Minibinder variants against a pentapeptide repeat protein

The target is a pentapeptide repeat-containing protein from Eubacteriales.

Target sequence: MAVKLLSPKLPAGLEPVGDFAARAAALRWEEEPLSAALVEHAVLVGADLSGWALEGVRFQSCRLLECECSRWELSDVVFQNCDLSGSRFSEGMWDRVLLEDCRALGAGLSRCGFQHVQFLGCKLSDANCAGQRVKYALWKDCALSRADFSSSRWHRVALENCDLTGARLFQTPLSGVDLTSCCLDGLVLSQAGSELQGAVVDRWQASELAKRLGLVVRDS

Starting binder: GMTEEEKQNLRERLQFKIRFKKGKLARLKGQLANAKKSEGALRAKLRFLIAKVAQKIKDLQEQLAAV

Predicted complex (target, then binder):
């Protein structure tokens, strides 16, 4: 099922940022957002960047590794070809955000509010996406093995061609979500599997899920 | 002009941002209430931030009303 999403609107002119770490420190100290900026090839490891706003920003080929980025306010932000592995973006507000061809292994994205957020071709294994409130989002062509989506509220969310092997969807209702293009091996659900009520699966997926509920499935 | 669907999407996005900033405002007010009277610099910074966030909320509310 296709979900119509709004993409980030970037300003026509983006100011290149020569020293992202220094710029971030200065702006955060003044409680000012980063706006209309291009950040290329920045490398930060273990930096504390929490409580900050970014508006109309493109990150290109950046590495933000094991950084503290909690309570980020993102509006019209693009991450292209970035590595965000191990970084924590918890309790953020993301509005019109795109991650394309990014790695975010083990990233913390818990308790975020997403509105119009797209993950395209991303490696998100072991990411913590628990407790999210999501409205209009797409994960497409993503590796999401063992990702934690527990206790989330989803509205107009699409998962297309994703590997959800071992992913946790405990207490995240999936009504209306089309899972037919995804790998669902080892999903973690509540005991009754009530999260699946109203979800769309194919015949083979239905058979495998029924076995988890104790049904014996025969080929004829 | 904007379609009704586009207007509704914009209203929802603005409402989302307002709710988030109201949460931030409440946290800052809590921090100020818990700050000791001997921490004058901290209290002054918190008052500045509270005013800044409150103004951003007002600006968003005006944008929402104009949709």
């Amino acid at each position: 099922m296709a979900v119509k999403l709004l993409s980030p609107k970037l300003p026509a002119g983006l100011e290149p940022v020569g020293d992202f770490a220094a710029r971030a420190a200065a702006l955060r100290w003044e409680e000012e957002p980063l706006s209309a900026a291009l950040v290329e090839h920045a490398v930060l490891v273990g930096a504390d960047l929490s409580g900050w706003a970014l508006e109309g920003v493109r990150f290109q080929s950046c590495r933000l590794l094991e950084c503290e980025c909690s309570r980020w306010e993102l509006s019209d932000v693009v991450f292209q070809n970035c590595d965000l592995s191990g970084s924590r973006f918890s309790e953020g507000m993301w509005d019109r955000v795109l991650l394309e061809d990014c790695r975010a292994l083990g990233a913390g994205l818990s308790r975020c509010g997403f509105q119009h957020v797209q993950f395209l071709g991303c490696k998100l294994s072991d990411a913590n996406c628990a407790g999210q409130r999501v409205k209009y989002a797409l994960w497409k062509d993503c590796a999401l093995s063992r990702a934690d989506f527990s206790s989330s509220r989803w509205h107009r969310v699409a998962l297309e061609n994703c590997d959800l092997t071992g992913a946790r969807l405990f207490q995240t209702p999936l009504s209306g979500v089309d899972l037919t293009s995804c790998c669902l091996d080892g999903l973690v659900l509540s005991q009754a599997g009530s999260e699946l009520q109203g979800a769309v699966v194919d015949r083979w997926q239905a058979s495998e899920l029924a076995k988890r509920l104790g049904l014996v499935v025969r080929d004829s | 002009g904007m379609t009704e669907e586009e207007k509704q999407n914009l209203r929802e996005r603005l409402q989302f941002k307002i709710r988030f900033k109201k949460g931030k405002l409440a946290r800052l007010k809590g921090q100020l209430a818990n700050a000791k009277k001997s921490e004058g610099a901290l209290r002054a910074k918190l008052r500045f931030l509270i005013a800044k966030v409150a103004q951003k909320i007002k600006d968003l509310q005006e944008q929402l009303a104009a949709v």

All structures and binding effects here are computed, not measured, and may be mistaken.

The first candidate is K45->Q, in binder helix 2, where the lysine hydrogen-bonds to the backbone of target W29. Computed scoring places it below the starting design. The variant has no reliable modelled placement, so the cause is unclear.

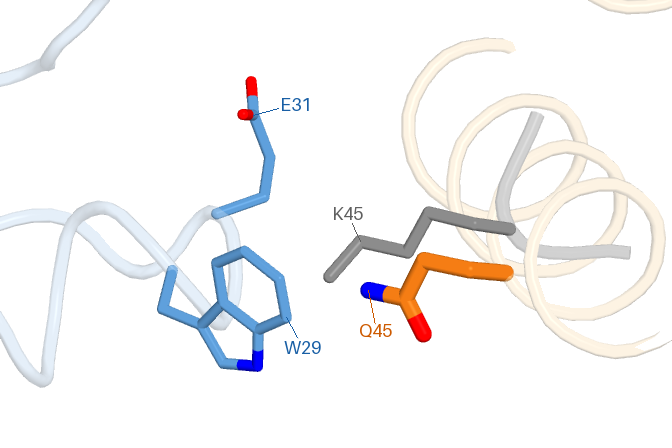
K45->Q beside target W29 and E31, with the old side chain gray, the new one orange and target residues blue. Here and below, any dashes link polar atoms that lie close in one sampled model; some don't hold up in repeat predictions, and the text doesn't count them.

E12->Q + K52->Y changes both helices. Binder E12, in helix 1, forms a salt bridge with target K135, while binder K52 pairs with target E32 and hydrogen-bonds to the E30 backbone. Predicted affinity is far lower than the starting design's. No dependable arrangement emerges; losing both charge pairs is a plausible cause, though their shares cannot be separated.

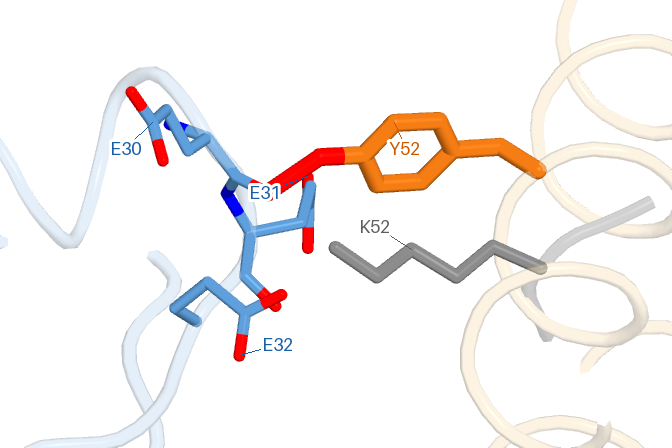
K52->Y beside target E30, E31 and E32.

In F16->T + K56->D, the helix 1 phenylalanine lies against target M93, D95, G113 and Q115, and the helix 2 lysine grazes target E31. There is reason to expect much weaker binding. The new contacts are uncertain, but threonine probably covers too little surface, and aspartate may be repelled by the target's glutamates.

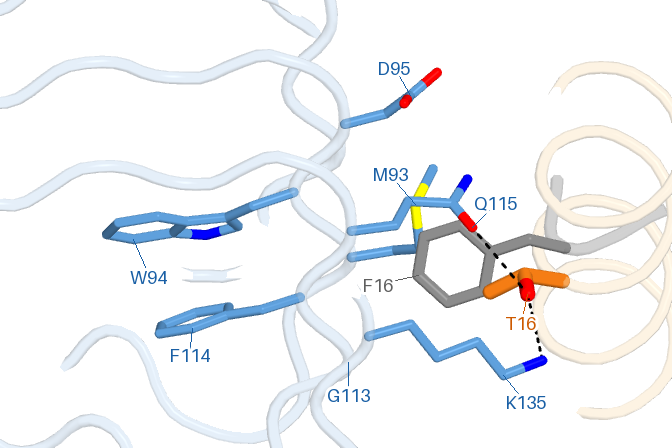
F16->T among target residues including M93, D95, G113 and Q115.

A44->K alters a helix 2 residue with no consistent target contact. The short version: predicted binding is about the same, and the starting design stays. The lysine finds no lasting partner either, which probably explains the indifference.

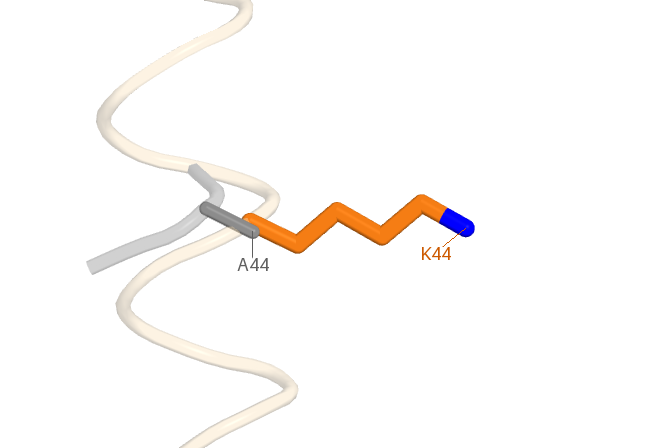
A44->K, with no target residue near enough to draw.

K17->D replaces a helix 1 lysine that hydrogen-bonds to target S75, rests on M93 and D95, and forms a salt bridge with D95. Predicted affinity is severely compromised. The binder cannot be placed with confidence, plausibly because a negative charge now faces target D95.

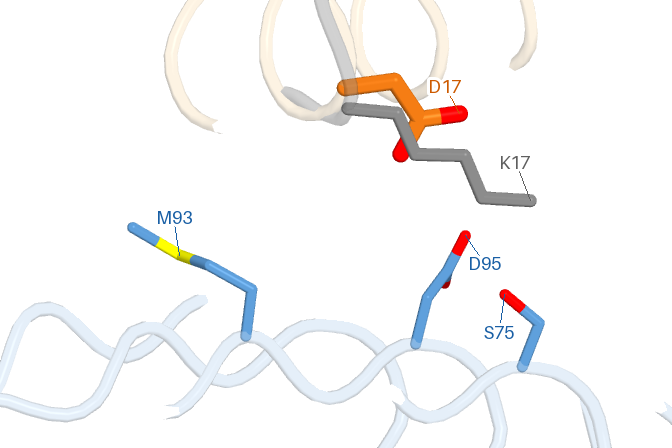
K17->D beside target S75, M93 and D95.

N9->F changes a helix 1 asparagine that only brushes target L6 and Q115. Computed scoring puts it far above the starting design, making it the best design so far. The ring settles against target K4, L6, H116 and Y136, probably burying surface that the small polar side chain leaves exposed. Binder E12 also gains a hydrogen bond and packing with target Y136, and binder F16 reaches target W94, although binder K52 loses its bond to the target's E30 backbone.

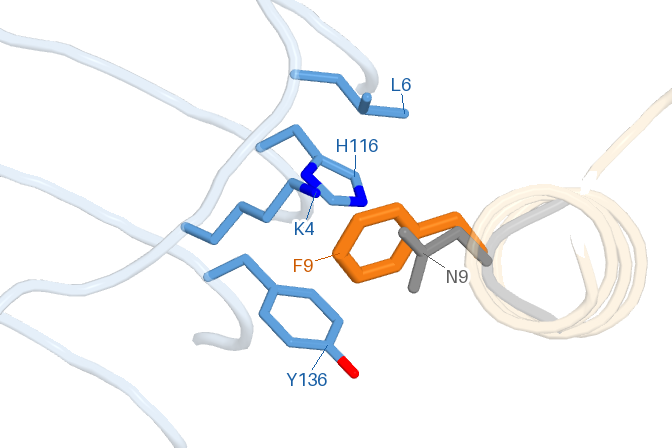
N9->F among target K4, L6, H116 and Y136.

With F9 carried forward, F16->L replaces the ring lying across target M93, W94, D95, G113, F114 and Q115. Modelled affinity appears far lower than that of the best design so far. The binder shifts, leaving the leucine against target E91 and pulling binder F9 off target L6. Hydrophobicity alone seems insufficient to seat the helix.

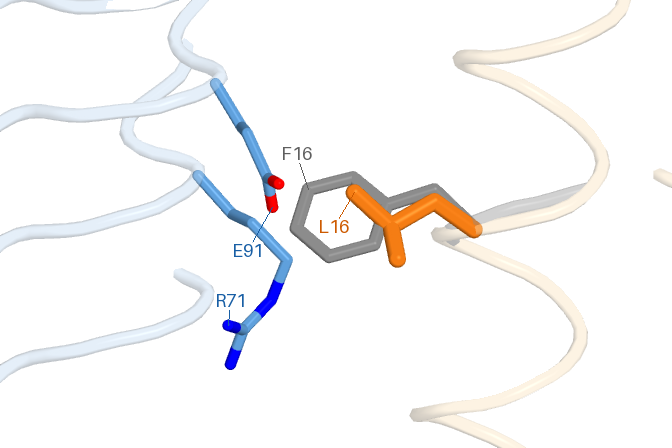
F16->L near target R71 and E91, with the old binder overlaid on the new pose.

F16->W + L49->N changes the same ring and a helix 2 leucine resting on target E31. Binding is expected to be much weaker. The asparagine still meets target E31, while the tryptophan keeps target M93, G113, F114 and Q115 but loses W94 and D95. The larger ring may fit less well, though either swap could be responsible.

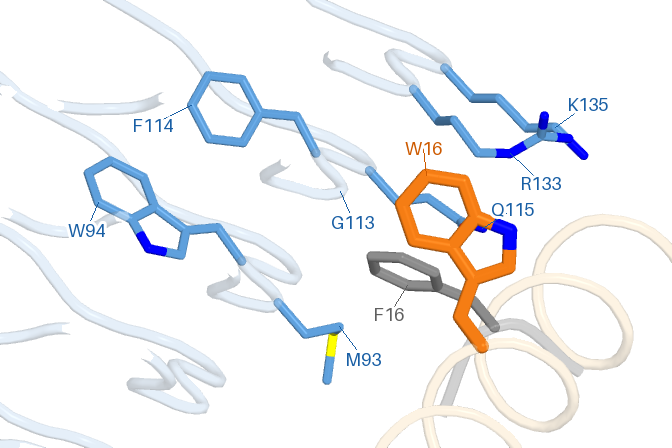
F16->W among target residues including M93, W94, G113, F114 and Q115.

E12->Y replaces the glutamate that pairs with target K135 and both hydrogen-bonds to and leans on target Y136. In short, the prediction is much worse binding. The tyrosine lies against target M93 and R133 in a shifted complex, and binder F9 leaves target L6. The glutamate's polar links probably help hold the helix in register.

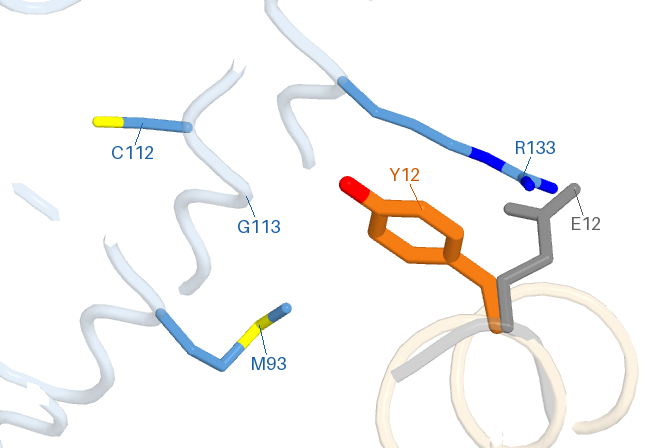
E12->Y near target M93, C112, G113 and R133, with the old binder overlaid on the new pose.

F9->K + F20->T exchanges two helix 1 rings, the first touching target K4, L6, H116 and Y136, the second target M93. Computed affinity is heavily compromised. The lysine merely skims target L6, while the threonine contacts target E73 and M93. Losing the packing at position 9 probably matters, given the N9->F result, but both swaps may contribute.

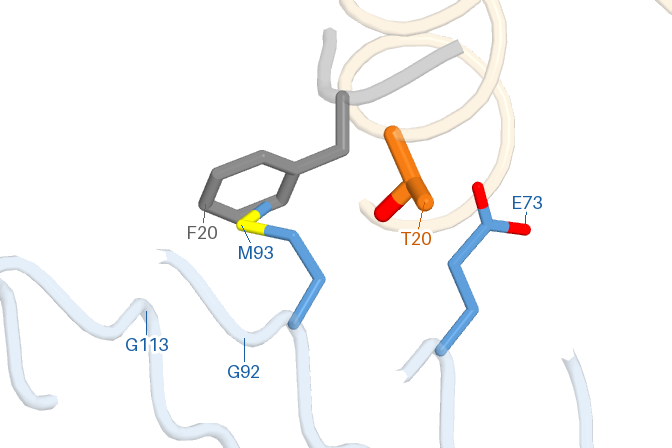
F20->T beside target E73, G92, M93 and G113.

K52->R alters the lysine that now hydrogen-bonds to the target's E31 backbone and pairs with E32. Predicted scoring places it about level with the best design so far, and it is not kept. Arginine makes the same interactions, suggesting that either long, positive side chain serves.

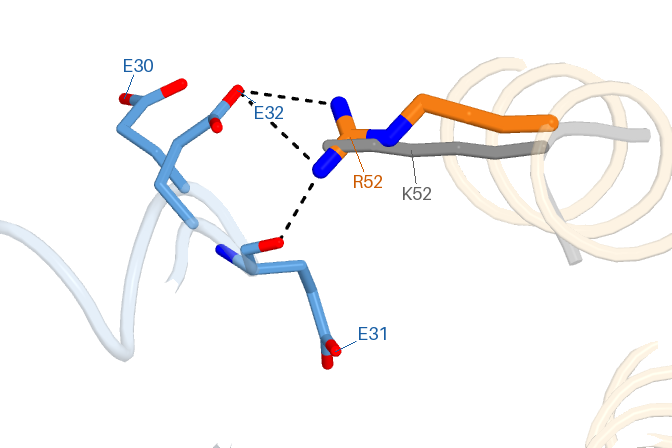
K52->R beside target E30, E31 and E32.

In F20->N + R27->Q, the phenylalanine rests on target M93, and the helix 1 arginine sits near the like charge of target R71. Predicted affinity is far lower. The binder docks differently, with the asparagine just reaching target R71 and the glutamine lacking a stable partner. Any relief of repulsion apparently fails to offset the missing ring, although neither swap is tested alone.

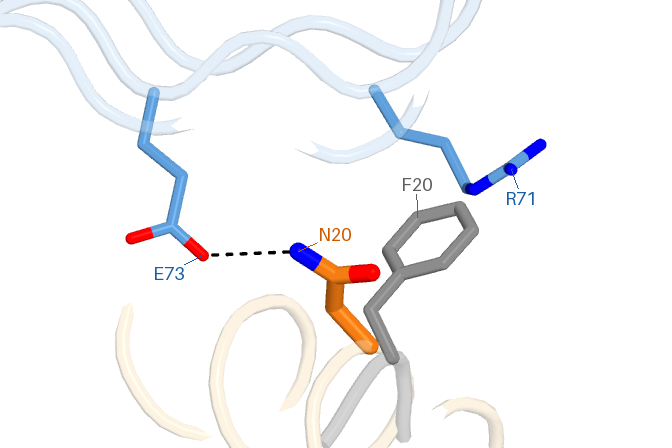
F20->N near target R71 and E73, with the old binder overlaid on the new pose.

R19->D + K45->Q changes a helix 1 arginine that grazes target Q115 and the lysine bonded to the target's W29 backbone. There is reason to expect stronger binding, and both swaps join F9 in the best design so far. The aspartate has no persistent contact, while the glutamine keeps the backbone bond and also nestles against target W29. Binder F48 and K52 gain contacts with the target's E30–E31 stretch. Helix 2 may sit more snugly, but K45->Q alone ranks worse in the starting design, so the gain could depend on binder D19, F9 or the combination.

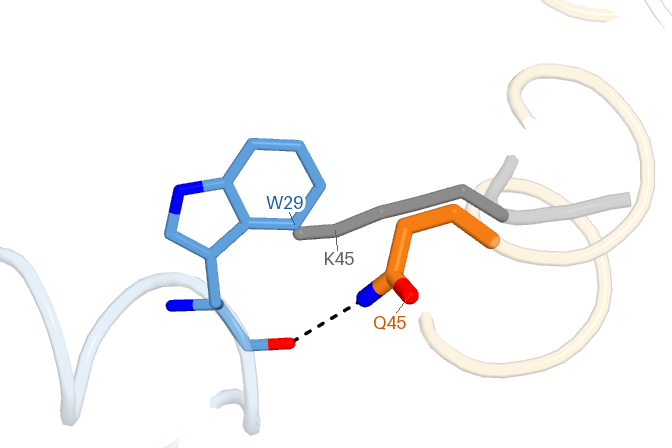
K45->Q beside target W29.

R13->V replaces a helix 1 arginine that pairs with target D95 and lies against H116 and the similarly charged R96. The short version: much worse predicted binding. Valine touches only target D95, with no charge to pair with it. The arginine's reach and salt bridge probably outweigh the nearby repulsion.

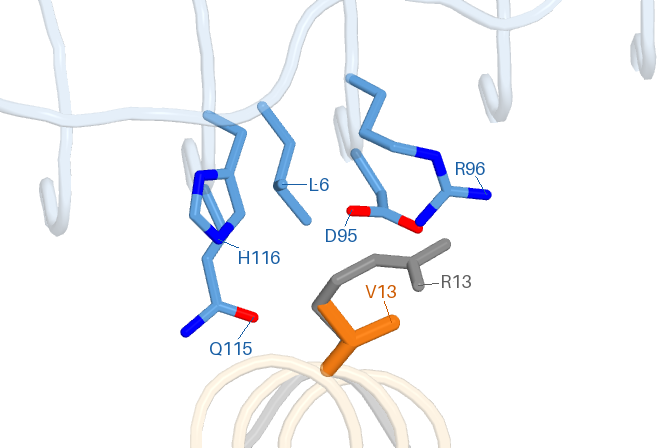
R13->V among target L6, D95, R96, Q115 and H116.

In F20->T + R27->D, the ring now contacts target R71, E73 and M93, and the arginine lies against target R71 despite their shared charge. Modelled affinity is badly compromised. The binder takes another orientation, where the threonine meets target G51 and hydrogen-bonds to R71, and the aspartate finds no steady partner. Loss of the ring is again a plausible cause, though not an isolated one.

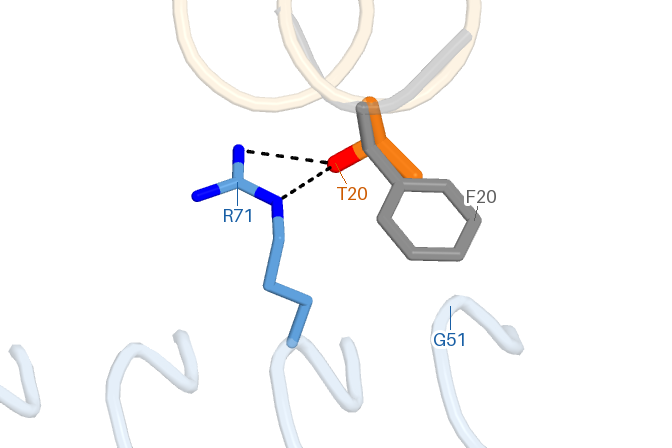
F20->T near target G51 and R71, with the old binder overlaid on the new pose.

E5->D + K17->Q changes a helix 1 glutamate that touches and pairs with target K4, and the lysine that rests on target M93 and pairs with D95. Computed scoring places it below the best design so far. The aspartate keeps its salt bridge but loses the packing; the glutamine still touches target M93 and offers D95 a hydrogen bond instead of a salt bridge. A milder drop than with K17->D fits a neutral residue costing less than a negative one, though E5->D clouds the comparison.

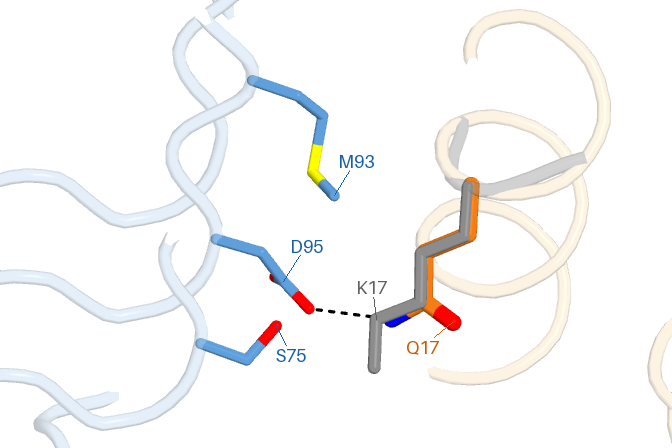
K17->Q beside target S75, M93 and D95.

The best design overall carries N9->F + R19->D + K45->Q. It ranks far above the start and has a confidently predicted interface.

Final binder: GMTEEEKQFLRERLQFKIDFKKGKLARLKGQLANAKKSEGALRAQLRFLIAKVAQKIKDLQEQLAAV

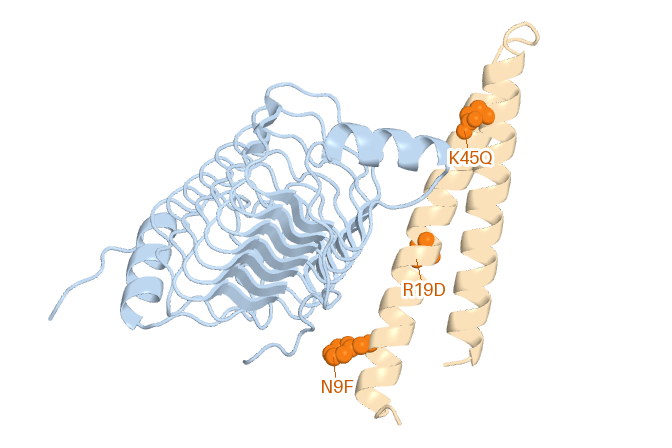
The final complex, with the target pale blue, the binder pale orange and side chains that differ from the start as orange spheres.

The predictions favor a row of phenylalanines along binder helix 1: F9 against target L6, H116 and Y136, F16 across the target's M93–D95 and G113–Q115 strands, and F20 against target R71, E73 and M93. Single swaps support the first two, while F20 is tested only in pairs. Around the rings, the predictions favor complementary charges: glutamate at binder position 12 for target K135 and Y136, and long, positive side chains at 13 and 17 for target D95. Binder K21 and K24 pair with target E73 but are untested.

Helix 2 follows the target's W29–E32 stretch, where lysine or arginine suits binder position 52. Binder Q45 is favored only alongside D19 and F9, and position 44 tolerates lysine. The changes to avoid, on these predictions, are shrinking the phenylalanines, probably enlarging F16, and removing or reversing the charges at binder positions 12, 13 and 17.